Student: What surface of the target does this antibody Fv cover?

Tutor: It covers a mostly helical face of a bacterial extradiol ring-cleavage dioxygenase LigAB LigA subunit domain-containing protein, along with the loop that ends the sequence. That surface mixes hydrophobic and charged side chains. Every structure and binding effect we discuss is computed rather than measured.

Student: The target sequence is: MSKLTDFLKQLGEDAALLEAYKKDPEGVMRQHGLSEDEIQAIMSGDKAKLKALGGEEQYQSLVVIYNGNDA

The starting design is: VH: QVQLVQSGAEVKKPGASVKVSCKASGYTSKRRLIHWVRQAPGQGLEWMGYILPYIGLTKYNEKFKGKATMTSDTSASTAYMELSSLRSDDTAVYYCAREGSEDSGFLYWGQGTTVTVSS VL: DIVMTQSPSTLSASVGDRVTITCKASQSIDNFLAWYQQKPGKAPKLLISDATKLQSGVPSRFSGSGSGTEFTLTISSLQPDDFATYFCQQDVRLPETFGQGTKLEIK

Structure prediction before any mutation:
Amino acid sequence: MSKLTDFLKQLGEDAALLEAYKKDPEGVMRQHGLSEDEIQAIMSGDKAKLKALGGEEQYQSLVVIYNGNDA
Amino acid sequence: QVQLVQSGAEVKKPGASVKVSCKASGYTSKRRLIHWVRQAPGQGLEWMGYILPYIGLTKYNEKFKGKATMTSDTSASTAYMELSSLRSDDTAVYYCAREGSEDSGFLYWGQGTTVTVSS
Amino acid sequence: DIVMTQSPSTLSASVGDRVTITCKASQSIDNFLAWYQQKPGKAPKLLISDATKLQSGVPSRFSGSGSGTEFTLTISSLQPDDFATYFCQQDVRLPETFGQGTKLEIK
């Protein structure tokens, strides 16, 4: 389907990719074809920017994974 | 359409634990957050935290860290919340909830699970 | 934490009345505010999302307004089915928080 959908699926299936994303979210997102505007919005967690880019729903996983699990 | 169906009411003694389930059916996505919300008798709503089921990632309201443990079984489309070391002030209705597609707020709610803790 | 303060806590009104419930956030939440209706023994029902967006199946007598820190829910002509408790919620910052509720009662 979309590149974003494929990326989200891989994050759920590939533990090494998930760990790489947690360590270098911008680099991994760039490798998977996200634009600089998308990356900035995800890194900030800015809901208004995320909605303007195509809807908050499609980016939610990337935002919550970057913000991490509780310790 | 999405439906969230929760496990039935529980009566527990202080010190016990309880595990509430929340089964999602209809159009669902394991990549959508499942939230847990508490409502003590006669009181308002308290957000407890969420789980992202397909990777098991959780975020807790600080108030409930150590009390609540959220897990999921994506093959069963079910989220769980376990409450440990129950006290009488844990008596409440516990809801699971899910956001709609693009808008703020929880469009889908479970029917609630009443947990009563009495000595 | 963002504190959501509703007023009034209890509102008595008659069928046909116009009622307004307010919700104040302790810091700006832009338009990321939801309104819920809850009847005894039932889960909350989402009425309005994003401060103003009426949810499907919700009667048009319900409306929302506001942005930033002050928001209102208005029922233009109160019906018997509208006697319930109403909650606002912000979901822009964790922990997500609800207002304390406004109980709308028959006068």

Numbering runs sequentially along each chain. Trial 1 changes VH glutamate 99 to tyrosine and VL phenylalanine 32 to methionine. What happens?

Tutor: VH Glu99 hydrogen-bonds to target Gln60, and VL Phe32 lies against target Lys47 and Ala48. Predicted affinity decreases sharply from the start. No reliable pose emerges, so contacts cannot explain the loss.

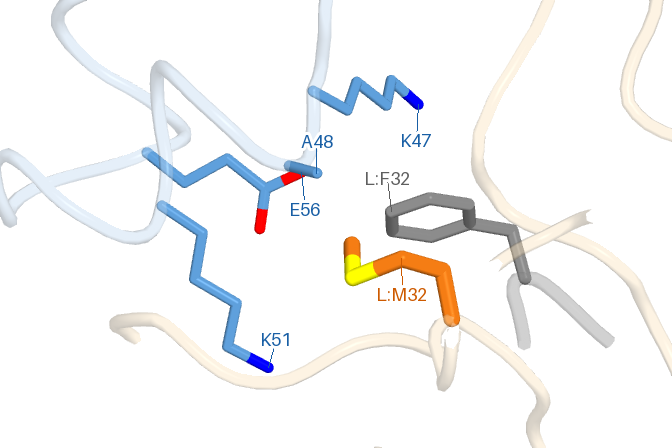
VL phenylalanine 32 to methionine, with the old side chain gray, the new one orange, and target Lys47, Ala48, Lys51 and Glu56 blue. The close-ups each come from a single predicted structure, whose polar contacts are dashed; some don't hold up in repeat predictions, and the text doesn't count them.

Student: What about trial 2, with VH tyrosine 50 to methionine, VH leucine 57 to valine and VL phenylalanine 32 to methionine?

Tutor: Both VH residues sit in CDR-H2 and touch target Val64, with Leu57 also reaching Ile65 and Asn69. This design is inferior to the start by the score. Both replacements still meet Val64, but VH Lys59, Tyr60 and Lys65 lose interactions with target Asp70, which may account for the decline.

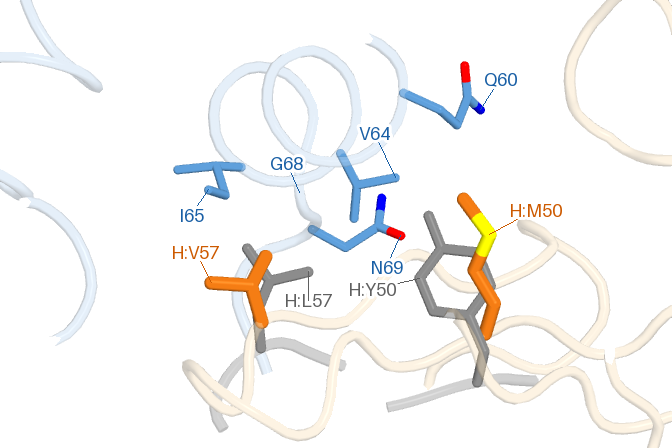
VH leucine 57 to valine and tyrosine 50 to methionine, near target Gln60, Val64, Ile65 and Asn69.

Student: Trial 3 takes just VH leucine 57 to valine and VL phenylalanine 32 to methionine. How does it compare?

Tutor: From the same starting contacts, predicted affinity increases, making this the running best. VH Val57 touches target Val64, Gly68 and Asn69, while VL Met32 keeps Lys47. VH Leu52 gains target Val64 and VH Ile55 gains Leu11, so the smaller valine may let CDR-H2 settle closer. Trial 2 differs only by VH Met50, which is therefore unfavorable in this setting.

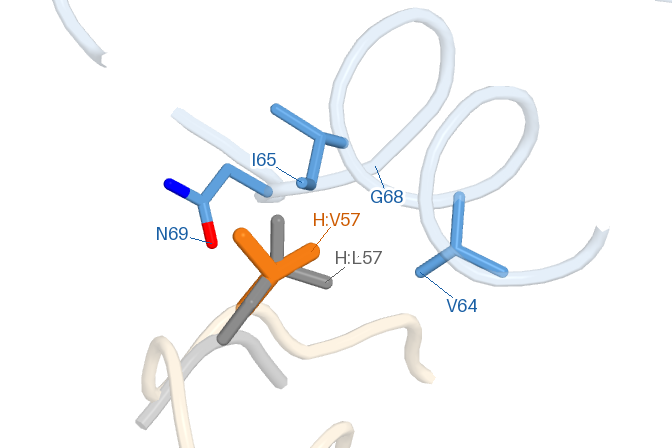
VH leucine 57 to valine, beside target Val64, Ile65, Gly68 and Asn69.

Student: And trial 4, VH threonine 58 to tyrosine with VH serine 101 to tyrosine?

Tutor: Thr58 makes backbone hydrogen bonds with target Asn69, and Ser101 grazes target Glu57. The result is far inferior by the score. Tyr58 rests against Asn69 but loses the backbone-to-backbone bond, and Tyr101 adds little. VH Leu33 and Glu99 also lose target Gln60, suggesting that the added bulk disturbs the fit.

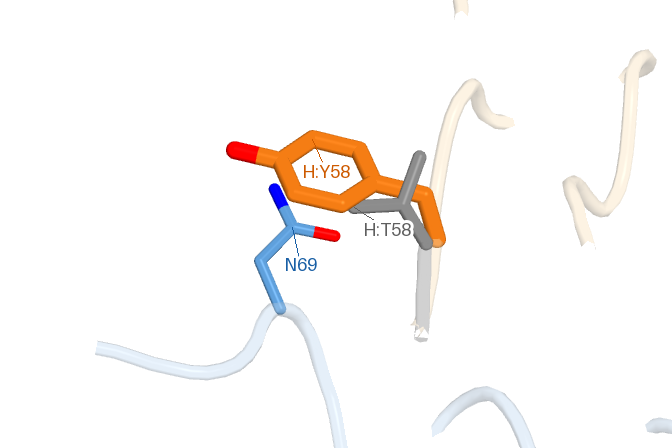
VH threonine 58 to tyrosine, beside target Asn69.

Student: Trial 5 changes VH valine 57 to leucine and VH glutamate 102 to serine. What follows?

Tutor: Val57 sits by target Val64, Gly68 and Asn69. Glu102, in CDR-H3, touches target Gly55 and bonds to the Glu56 backbone, though near the like-charged Glu57. Predicted affinity decreases. Leu57 meets target Val64 and Ile65, and the Ser102 backbone bonds to target Lys51. The packing gained in trial 3 disappears, consistent with valine fitting better, although the serine may contribute.

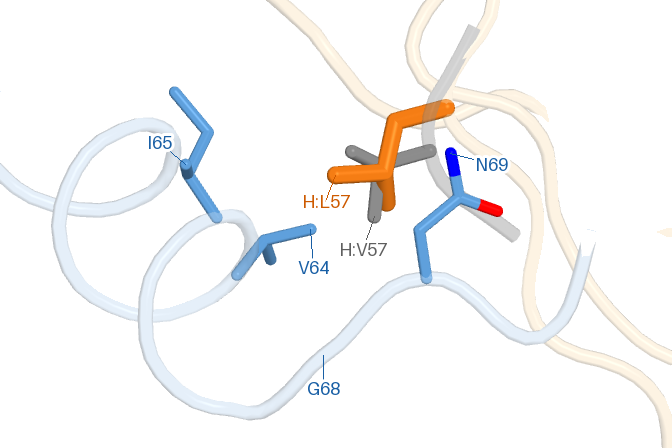
VH valine 57 to leucine, near target Val64, Ile65, Gly68 and Asn69.

Student: How does trial 6 fare, with VH tyrosine 50 to methionine, VH glutamate 99 to tyrosine and VL aspartate 50 to serine?

Tutor: VH Tyr50 touches target Val64, VH Glu99 bonds to Gln60 close to Glu56, and VL Asp50 forms a salt bridge with Lys51. The combination is superior by the score and becomes the running best. The pose shifts: Met50 keeps Val64, Tyr99 hydrogen-bonds to target Lys47 and leans on Glu57, and Ser50 hydrogen-bonds to Lys51. Removing a negative charge near Glu56 plausibly helps. Yet both VH changes appear in earlier losing trials, so their value seems to depend on their partners.

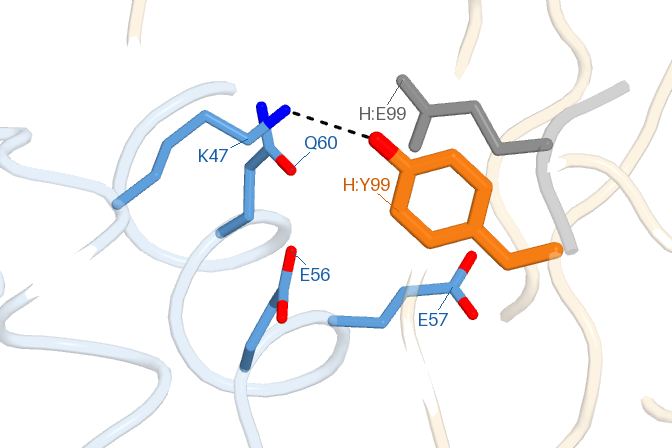
VH glutamate 99 to tyrosine, among target Lys47, Glu56, Glu57 and Gln60.

Student: Trial 7 pairs VH tyrosine 54 to phenylalanine with VH threonine 58 to isoleucine. What happens?

Tutor: Tyr54 nestles against target Leu8 and Gly12 and hydrogen-bonds to the Leu8 backbone. Thr58 bonds to the target's Asn69 backbone and touches Ala71. Predicted affinity decreases greatly, leaving no dependable pose. Each change removes a hydroxyl, so lost hydrogen bonds are a likely cause.

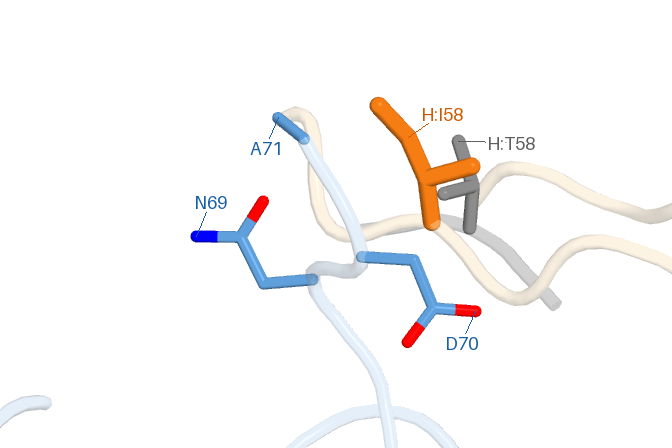
VH threonine 58 to isoleucine, near target Asn69, Asp70 and Ala71.

Student: And trial 8, VH threonine 58 to glutamine with VL glutamate 96 to aspartate?

Tutor: Thr58 holds the target's end loop as before, and Glu96 forms a salt bridge with target Lys47. Predicted affinity is essentially unchanged, so the running best stays. Gln58 keeps the backbone pairing with Asn69, and Asp96 keeps the bridge. Gains and losses elsewhere may cancel.

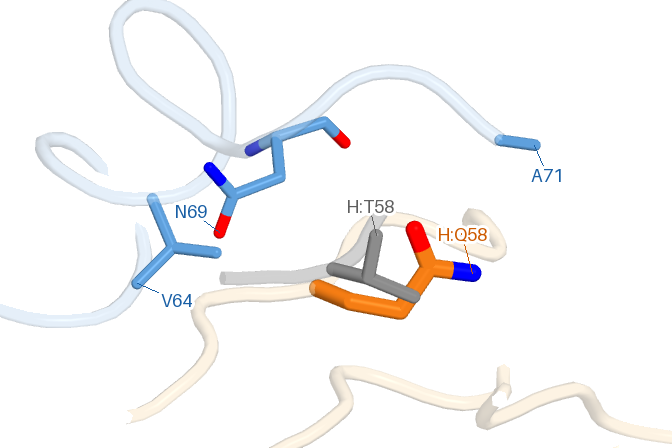
VH threonine 58 to glutamine, with target Val64, Asn69 and Ala71.

Student: What comes of trial 9, VH arginine 32 to histidine and VH tyrosine 54 to arginine?

Tutor: Arg32, in CDR-H1, forms a salt bridge with target Glu57, while Tyr54 sits at target Leu8 and Gly12. By the score this is far inferior, and its placement is uncertain. Mostly neutral histidine would probably lose the bridge, and arginine may suit the nonpolar patch poorly.

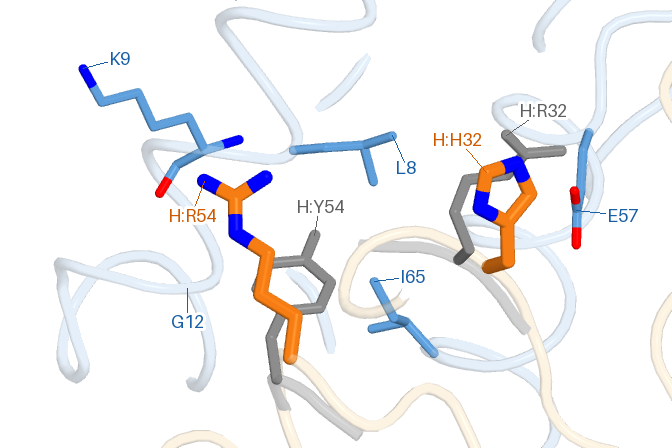
VH tyrosine 54 to arginine and arginine 32 to histidine, with target Leu8, Lys9, Gly12 and Glu57.

Student: Trial 10 combines VH arginine 32 to tyrosine, VH valine 57 to isoleucine and VL asparagine 31 to aspartate. How does it do?

Tutor: Arg32 pairs with target Glu57, Val57 now touches Val64 and Ile65, and Asn31 only brushes Lys51. There is a large decrease in predicted affinity, with no trustworthy pose. Losing the salt bridge is again a plausible cause, but it is not isolated.

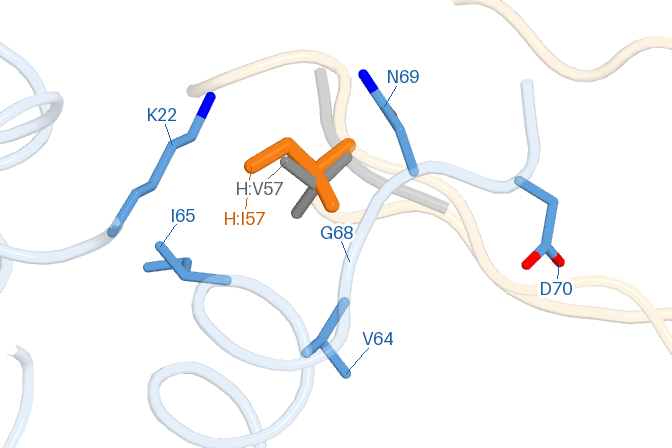
VH valine 57 to isoleucine, near target Val64, Ile65, Gly68 and Asn69.

Student: What about VH leucine 33 to histidine and VH glycine 56 to glutamate in trial 11?

Tutor: Leu33 contacts target Glu57 and Gln60, and Gly56 pairs backbones with target Ala71. The design is markedly inferior by the score. His33 adds a hydrogen bond to target Ser61, but VH Glu56 finds no steady partner. VH Leu52 loses target Ser61 and Ile65, and VH Tyr54 loses its bond to Leu8, so CDR-H2 appears to loosen.

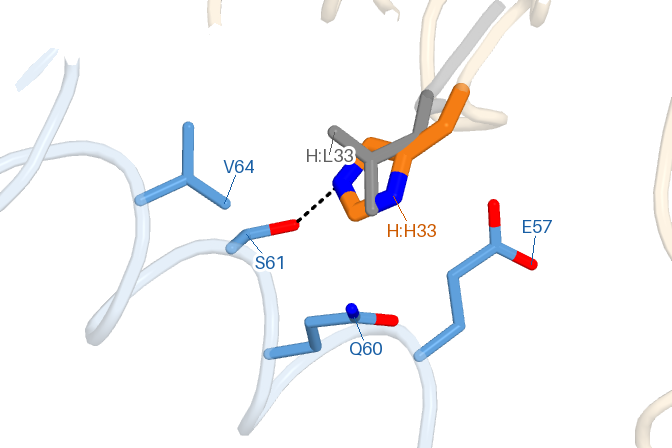
VH leucine 33 to histidine, beside target Glu57, Gln60, Ser61 and Val64.

Student: Trial 12 changes VH leucine 33 to aspartate, VH tyrosine 54 to isoleucine and VL aspartate 91 to glutamate. With what result?

Tutor: Leu33 lies against target Glu57 and Gln60, Tyr54 bonds to Leu8, and Asp91 bridges to Lys47 near target Glu56. Predicted affinity decreases steeply. No convincing pose forms, but VH Asp33 could repel Glu57, and isoleucine cannot supply the tyrosine's hydrogen bond.

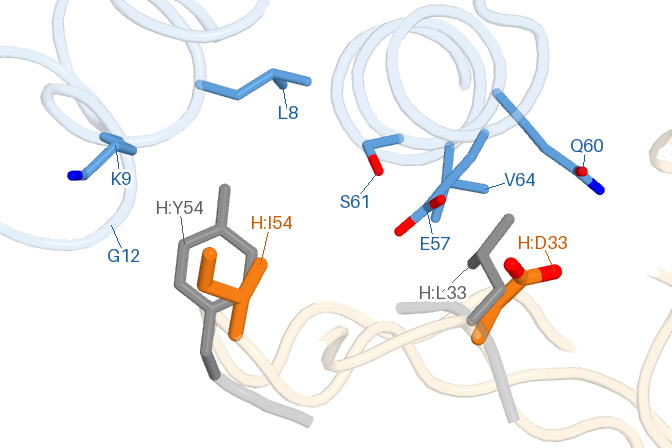
VH leucine 33 to aspartate and tyrosine 54 to isoleucine, with target Leu8, Gly12, Glu57 and Gln60.

Student: And trial 13, VH isoleucine 55 to valine with VL arginine 93 to lysine?

Tutor: Ile55 reaches target Leu11, Gly12, Leu18 and Ile65, whereas Arg93 hardly meets target Lys47. This pair is inferior by the score. Val55 retains only Leu18 and Ile65, and Lys93 stays peripheral. The shorter valine probably underfills the hydrophobic patch.

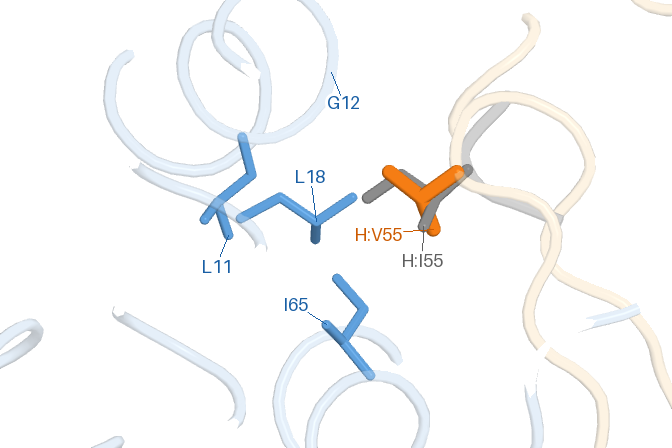
VH isoleucine 55 to valine, among target Leu11, Gly12, Leu18 and Ile65.

Student: Trial 14 brings VH glycine 100 to serine and VL valine 92 to tyrosine. What happens?

Tutor: Gly100 skims target Glu57, and Val92, in CDR-L3, scarcely reaches target Lys47 and Ala48. Predicted affinity increases, and both changes enter the running best. Tyr92 now rests on Ala48, while Ser100 remains marginal. The larger ring may fill unused space, but the contacts explain this only partly, since VH Tyr99 loses its bond to Lys47 and VH Asp103 its bridge to target Lys51.

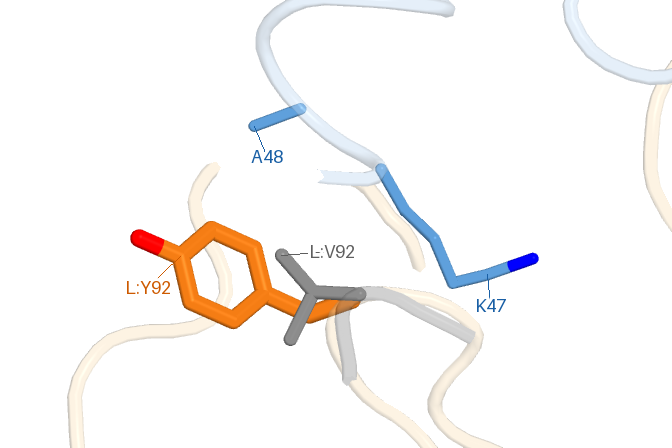
VL valine 92 to tyrosine, beside target Lys47 and Ala48.

Student: How does trial 15 compare, with VH tyrosine 54 to arginine and VL serine 50 to aspartate?

Tutor: Tyr54 still engages target Leu8 and Gly12, and Ser50 bonds to target Lys51. It is far inferior by the score, with no reliable pose. Earlier designs dock with VL Asp50, so suspicion falls mainly on replacing Tyr54.

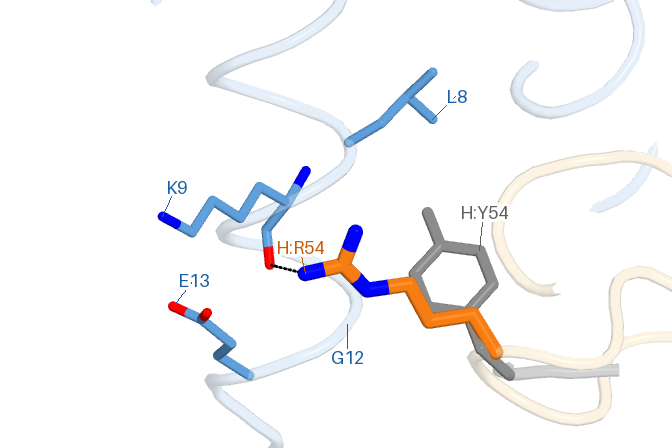
VH tyrosine 54 to arginine, near target Leu8, Lys9, Gly12 and Glu13.

Student: Which design is best overall?

Tutor: The one from trial 14, far superior to the start by the score. It carries VH Met50, Val57, Tyr99 and Ser100 with VL Met32, Ser50 and Tyr92, and its interface is predicted with confidence.

Its sequence is: VH: QVQLVQSGAEVKKPGASVKVSCKASGYTSKRRLIHWVRQAPGQGLEWMGMILPYIGVTKYNEKFKGKATMTSDTSASTAYMELSSLRSDDTAVYYCARYSSEDSGFLYWGQGTTVTVSS VL: DIVMTQSPSTLSASVGDRVTITCKASQSIDNMLAWYQQKPGKAPKLLISSATKLQSGVPSRFSGSGSGTEFTLTISSLQPDDFATYFCQQDYRLPETFGQGTKLEIK

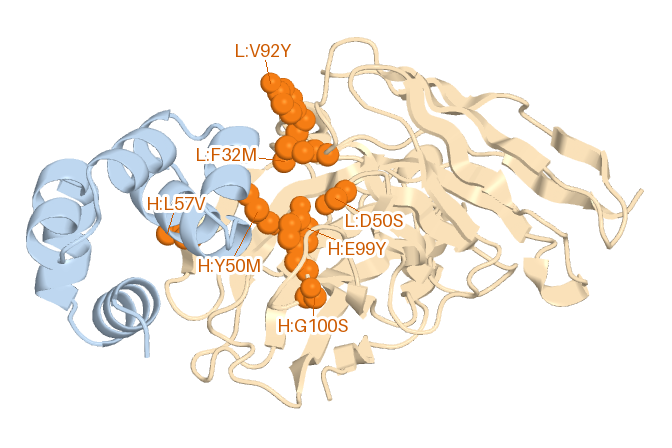
The whole final complex, with the target pale blue, the binder pale orange and the side chains that differ from the start as orange spheres.

Student: So what does this target want from a binder?

Tutor: The predictions favor a snug hydrophobic CDR-H2, with VH Leu52, Ile55 and Val57 covering target Leu11, Leu18, Val64 and Ile65. Isoleucine's reach seems useful at 55 and valine's compactness at 57. VH Tyr54 offers a ring and a hydroxyl to target Leu8, and every trial replacing it fares much worse, though always alongside other changes. VH Gly56 and Thr58 pair with the backbone of the target's end loop, with glutamine apparently tolerated at 58.

Around that core, the predictions favor complementary charges, VH Arg32 for target Glu57 and VL Asp91 for target Lys47. They also favor packing from VH Leu33 at target Gln60 and from VL Met32 and Tyr92 around target Ala48. They disfavor designs that give up VH Tyr54 or Arg32, put tyrosine or isoleucine at VH 58, or place a polar or acidic side chain at VH 33.